Our target is a DnaJ-like heat shock protein from an unclassified Synechococcus.

Target sequence: MYAPIDRMIGEVINPFPAQFKALSADPYDDELMEAFCSYLETSSRKMERVKTLFQSLPTPASARGFGLSVYHCLSEVEDALAELERYTMGYVDNYLHDGREMLREAKQRRKRLQDERRRLDIL

Starting minibinder: MSRIERLIKELFSDESEEEIEAIIEVFEDILKSGGSEDELIRSIKKYKKNREDRGFDRALERLRRR

Every structure and every statement about binding here comes from a prediction of the interface, and none from a measurement.

We began with E15->S, S43->K, K46->D and R51->M in the binder. E15 and S43 only grazed the target, while K46 rested on its S56 and R51 lay against its like-charged R49. Our model suggested that these mutations greatly hindered recognition. No reliable pose emerged, so the cause was unclear, and the starting design remained the current lead.

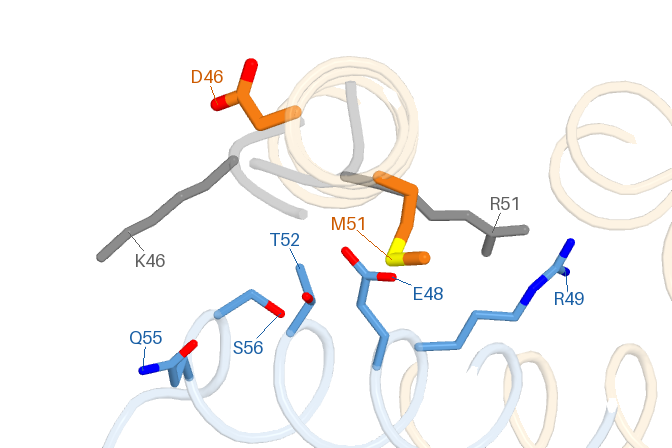
R51->M and K46->D near target E48, R49, T52, Q55 and S56, with old side chains gray, new ones orange and target residues blue. The close-ups each come from a single predicted structure, whose polar contacts are dashed; the discussion ignores those that don't recur across predictions.

Next came S43->G, I44->V and R58->A. Binder I44 had no stable target contact, S43 brushed the target's S56 and P58, and R58 formed a salt bridge with its E48. This variant was predicted to bind worse, and its placement was uncertain. The missing bridge may have mattered, but glycine can also loosen a helix.

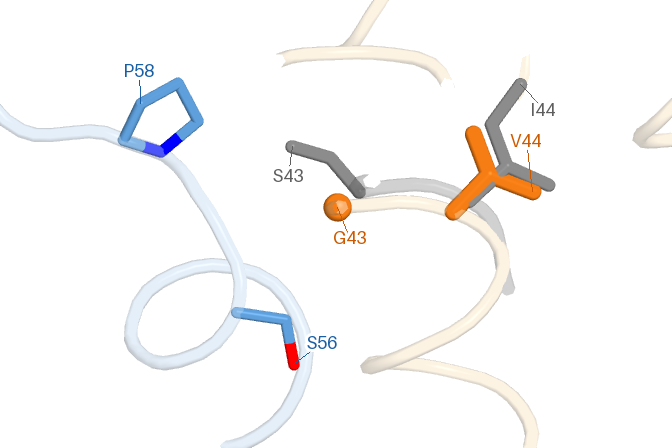
S43->G and I44->V, with target S56 and P58.

The third design combined E15->D, I30->A, N50->L and R51->L. Binder I30 lay on the target's M1 and L57, N50 hydrogen-bonded to its S56, and E15 and R51 sat by its R49. Introduced into the current lead, the mutations produced a predicted gain in binding, and all were kept. D15 now formed a salt bridge with target R49, both leucines met target T52, and L51 also lay against R49, while A30 made no lasting contact. Binder E19 gained a bridge to target R45, and binder D29 and Y47 hydrogen-bonded to the target's backbone. Plausibly, target R49 preferred an acid and a nonpolar neighbor to another arginine.

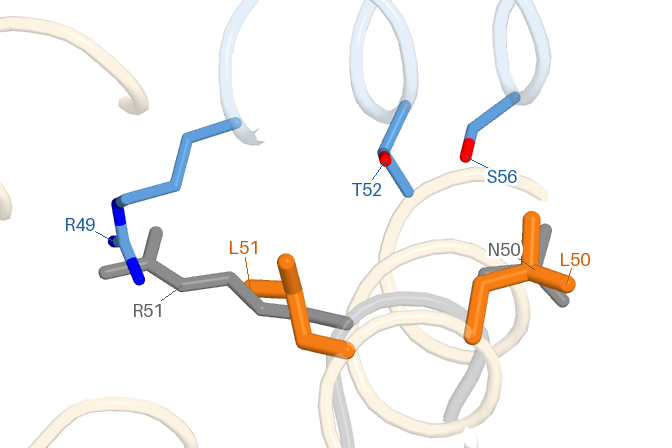
R51->L and N50->L beside target R49, T52 and S56.

We then tried E19->L, Y47->F, L51->F and R58->F. Binder E19 bridged to the target's R45 and R49, and R58 to its E48. Y47 hydrogen-bonded to the backbone of target R49, and L51 leaned on that arginine and on target T52. The model indicated much poorer recognition and offered no trustworthy pose. Stripping away these charges and the tyrosine's hydroxyl together probably cost too much polar bonding.

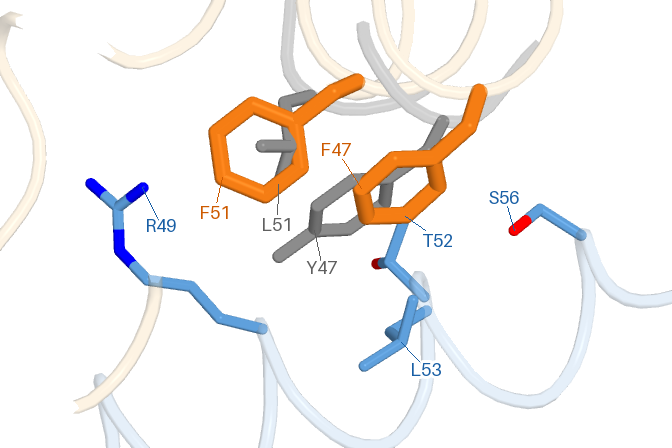
Y47->F and L51->F, with target R49, T52, L53 and S56.

Another design carried D15->N, I23->L, E25->D and L40->D. Binder D15 and E25 paired with the target's R49 and R7, I23 skimmed its R49, and L40 touched its P58. The variant was expected to bind far worse, and it could not be placed reliably. Asparagine lacks the charge for a salt bridge, aspartate has less reach than glutamate, and an acid is a poor substitute for leucine, so any of these could have contributed.

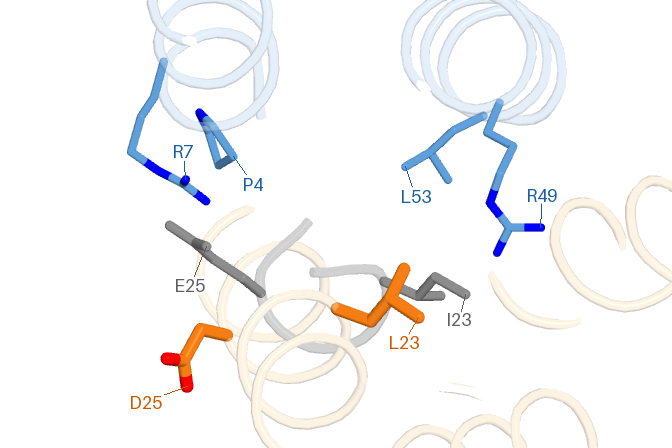
E25->D and I23->L, overlaid on the earlier design's pose, with target P4, R7, R49 and L53.

D15->Y, E39->V and R54->N followed. Binder D15 paired with target R49, E39 rested on target P58, and R54 lay along the target's T52 and E48, bridging to the latter. Together the mutations produced a large computed loss in binding. The pose was uncertain, but neither tyrosine nor asparagine could have preserved those charge pairs.

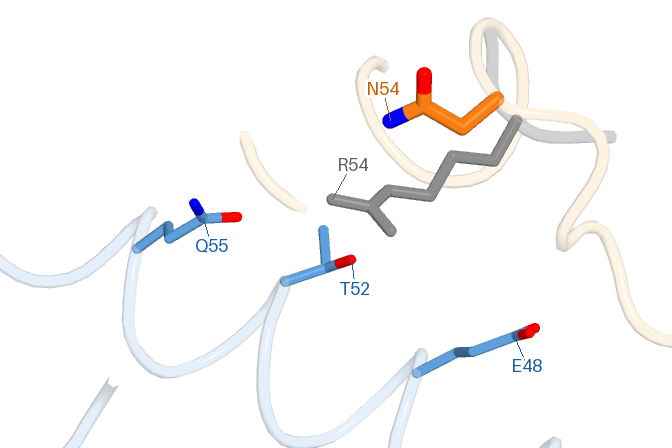
R54->N near target E48, T52 and Q55.

The next mutations were E19->K, A22->V, D29->E and L40->V. Binder E19 paired with the target's R45 and R49, and D29 hydrogen-bonded to its M1 backbone and touched its P4. A22 grazed target M8, and L40 met target P58. Our model suggested that the set severely hindered recognition, leaving no dependable pose. A lysine facing target arginines was the likeliest culprit, though it was never tried alone.

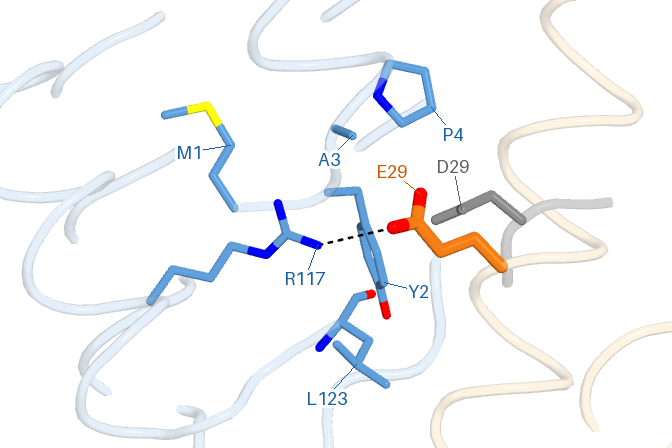
D29->E, with target M1, Y2, A3, P4, R117 and L123.

We moved to V26->T, D29->L and K32->A, all in the binder's second helix. V26 sat against the target's M8, L53 and L57, D29 held its M1 backbone, and K32 had no regular partner. This variant was predicted to bind better and became the current lead. T26 kept target L53 and L57, L29 covered target M1 and P4, and binder A30 now reached M1, while A32 stayed clear. The added nonpolar contact may have outweighed the costs: binder E19 lost its bridge to target R45, and binder R62 drew near that same positive charge.

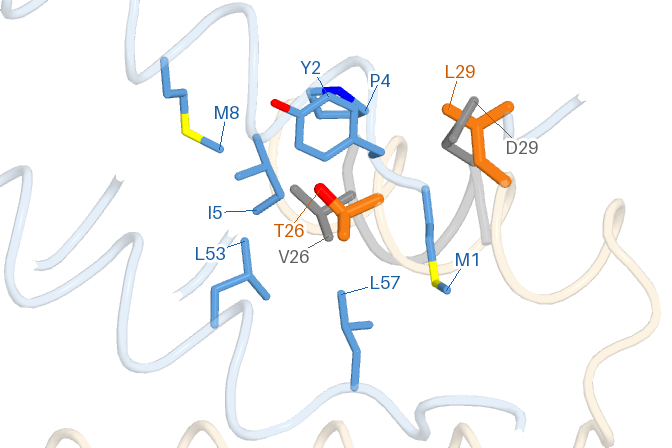
V26->T and D29->L among target M1, Y2, P4, I5, M8, L53 and L57.

Then came R6->A, L29->A, L40->V and R54->K. Binder R6 lay off the interface, L29 covered the target's M1 and P4, L40 met its P58, and R54 bridged to its E48. The mutations produced no net change in predicted binding and were not kept. A29 retained only M1, V40 scarcely reached P58, and K54 lay along E48 and T52 without a bridge. Meanwhile binder A30 met target P58 and binder R62 left target R45, so gains and losses may have canceled.

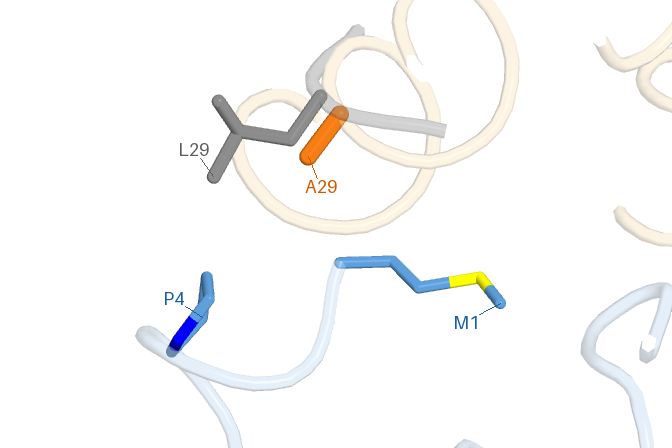
L29->A beside target M1 and P4.

The tenth design had A22->K, E25->I and Y47->E. Binder A22 sat at the edge of the target's R7 and M8, E25 paired with that R7, and Y47 spread over the target's T52, L53 and S56. According to the model, recognition suffered badly. No firm pose was found, but the design had traded a broad aromatic surface for a charge and put a lysine near target R7 while removing its acidic partner.

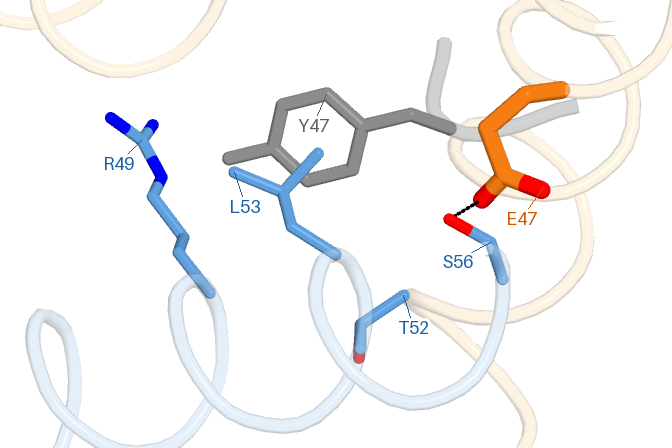
Y47->E, with target R49, T52, L53 and S56.

We next made E25->K, L29->T, K46->Q and L50->I. Binder E25 bridged to target R7, the leucines rested on the target's M1, P4 and T52, and K46 brushed its Q55 and S56. The variant was computed to bind much worse and had no convincing pose. Reversing the charge opposite R7 was one possible reason, and another was that threonine and isoleucine suit helices less well than leucine.

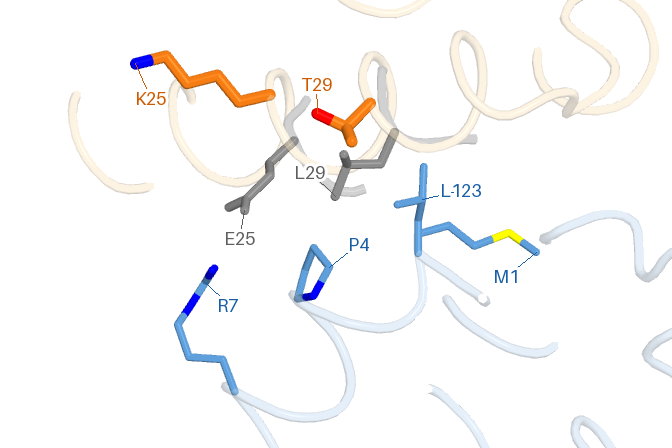
L29->T and E25->K, superimposed on the earlier design's pose, with target M1, P4, R7 and L123.

F27->I and L51->W came as a pair. Binder F27 nestled against the target's L53 and L57, and L51 against its R49 and T52. In the current lead, they produced a steep predicted loss in binding, with no reliable placement. Both positions stayed hydrophobic, so shape probably mattered: isoleucine may have left a gap, or tryptophan may have crowded the interface.

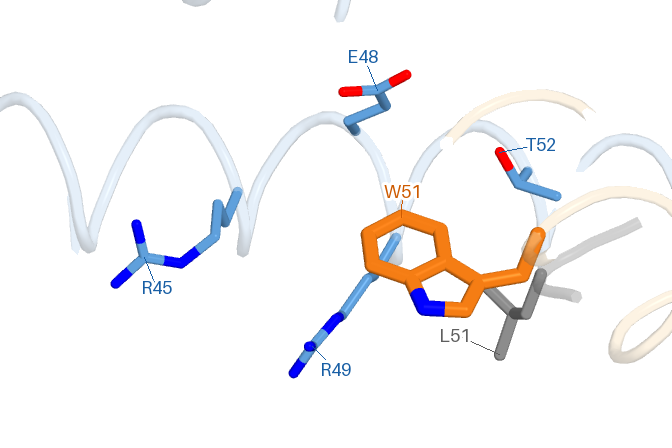
L51->W near target R45, E48, R49 and T52.

Another set was D15->R, S43->W, L51->E and R58->Y. Binder D15 and L51 both met target R49, S43 hydrogen-bonded to the backbone of target S56, and R58 paired with target E48. Our model suggested sharply impaired recognition and could not settle on a pose. An arginine facing R49 would be repelled, and tryptophan may not have fitted where serine approached the backbone so closely.

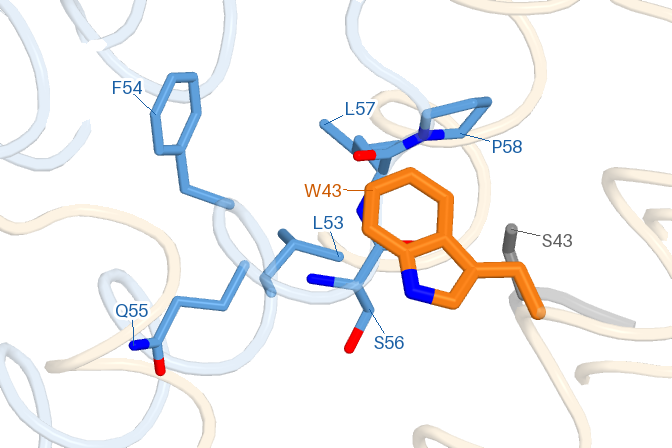
S43->W, laid over the earlier design's pose, with target L53, F54, Q55, S56, L57 and P58.

We went on to D15->L, E19->F and S33->D. Binder D15 and E19 both formed salt bridges with target R49, while S33 just reached target L123. This variant was predicted to bind far worse, again without a credible pose. Leaving R49 without its acidic partners was a plausible explanation.

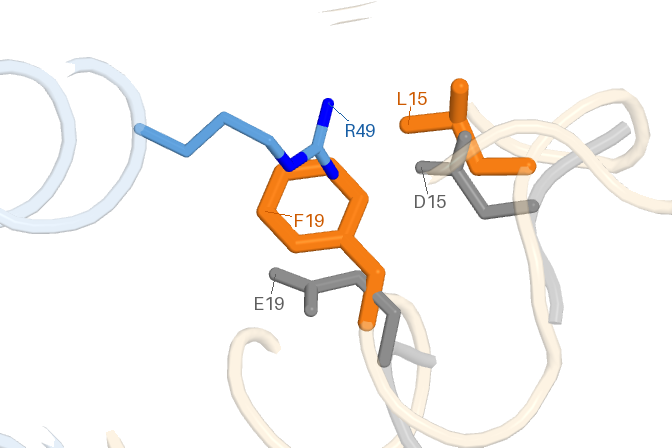
E19->F and D15->L, overlaid on the earlier design's pose, with target R49.

S33->N and E39->F changed binder residues that grazed target L123 and rested on target P58, respectively. They produced a large loss in modeled binding. Yet N33 lay against L123, F39 still met P58, and binder R62 moved away from target R45. These contacts did not explain the result.

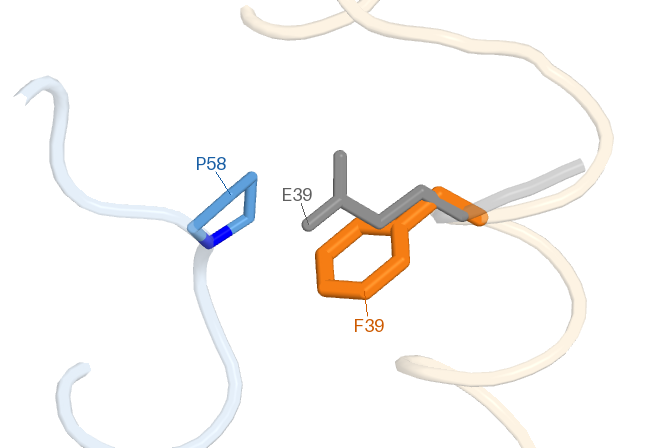
E39->F beside target P58.

D38->E and L40->V were next. Binder D38 had no persistent target contact, and L40 touched target P58. The model suggested that the pair enhanced recognition, and this became the current lead. Neither new side chain held onto the target, but binder A30 met target P58 and binder K46 regained target S56, while Y47 lost its hydrogen bond to the target's backbone. The benefit may have come indirectly, from a shift in how the helices sat. L40->V had also appeared in designs that did not improve, so it could not be credited alone.

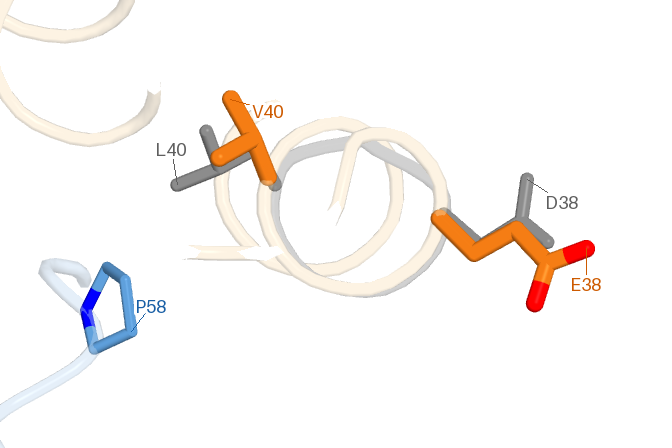
L40->V and D38->E, with target P58.

We then turned to F56->L, D57->T and R58->A. Binder F56 and D57 sat in a loop with no stable target contact, and R58 bridged to target E48. The variant was predicted to bind better and was kept. L56 now lay on target E48 and hydrogen-bonded through its backbone to target R49, which T57 and A58 brushed. Binder E19 lay closer against R49, and binder E61 met target R45. The loop's new contacts probably made up for the lost bridge, which might explain why R58->A fared differently here than in the second design.

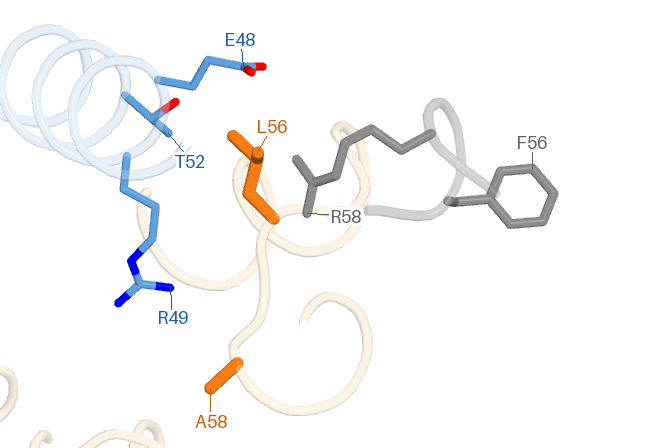
F56->L and R58->A, with the old binder laid onto the new pose, near target E48, R49 and T52.

That design was the best overall, with a confidently modeled interface and far better predicted binding than the start. It carried E15->D, V26->T, D29->L, I30->A, K32->A, D38->E, L40->V, N50->L, R51->L, F56->L, D57->T and R58->A.

Final minibinder: MSRIERLIKELFSDDSEEEIEAIIETFELALASGGSEEEVIRSIKKYKKLLEDRGLTAALERLRRR

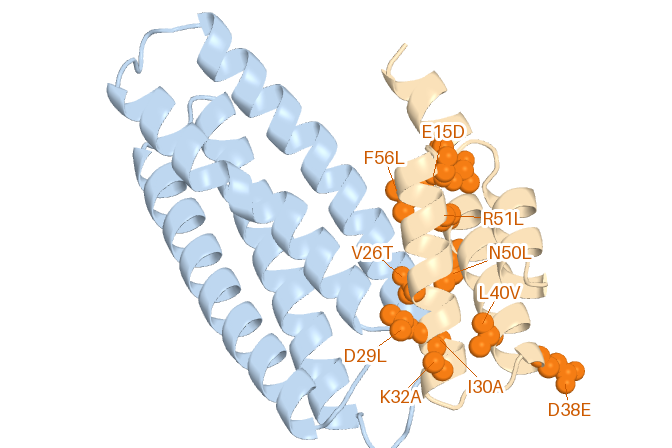
The whole final complex, with the target pale blue, the binder pale orange and side chains that differ from the start as orange spheres.

So what did this target want? Since mutations always came in groups, the lessons were patterns rather than proofs. The predictions favored acids facing its arginines, with binder D15 and E19 at R49 and binder E25 at R7. They also favored a largely nonpolar center: binder T26 and F27 on the target's L53 and L57, L29 and a small A30 by its M1, Y47 across its T52, L53 and S56, and L50 and L51 on its T52. Around that center, the best design used a small S43 to hydrogen-bond to the backbone of target S56, R54 to bond to target T52 and Q55, and the loop's L56 to engage target E48 and R49.

The predictions argued against removing or reversing those acids, and against large aromatics at binder positions 39, 43 and 51. A salt bridge to target E48, by contrast, appeared dispensable once the loop made contacts of its own.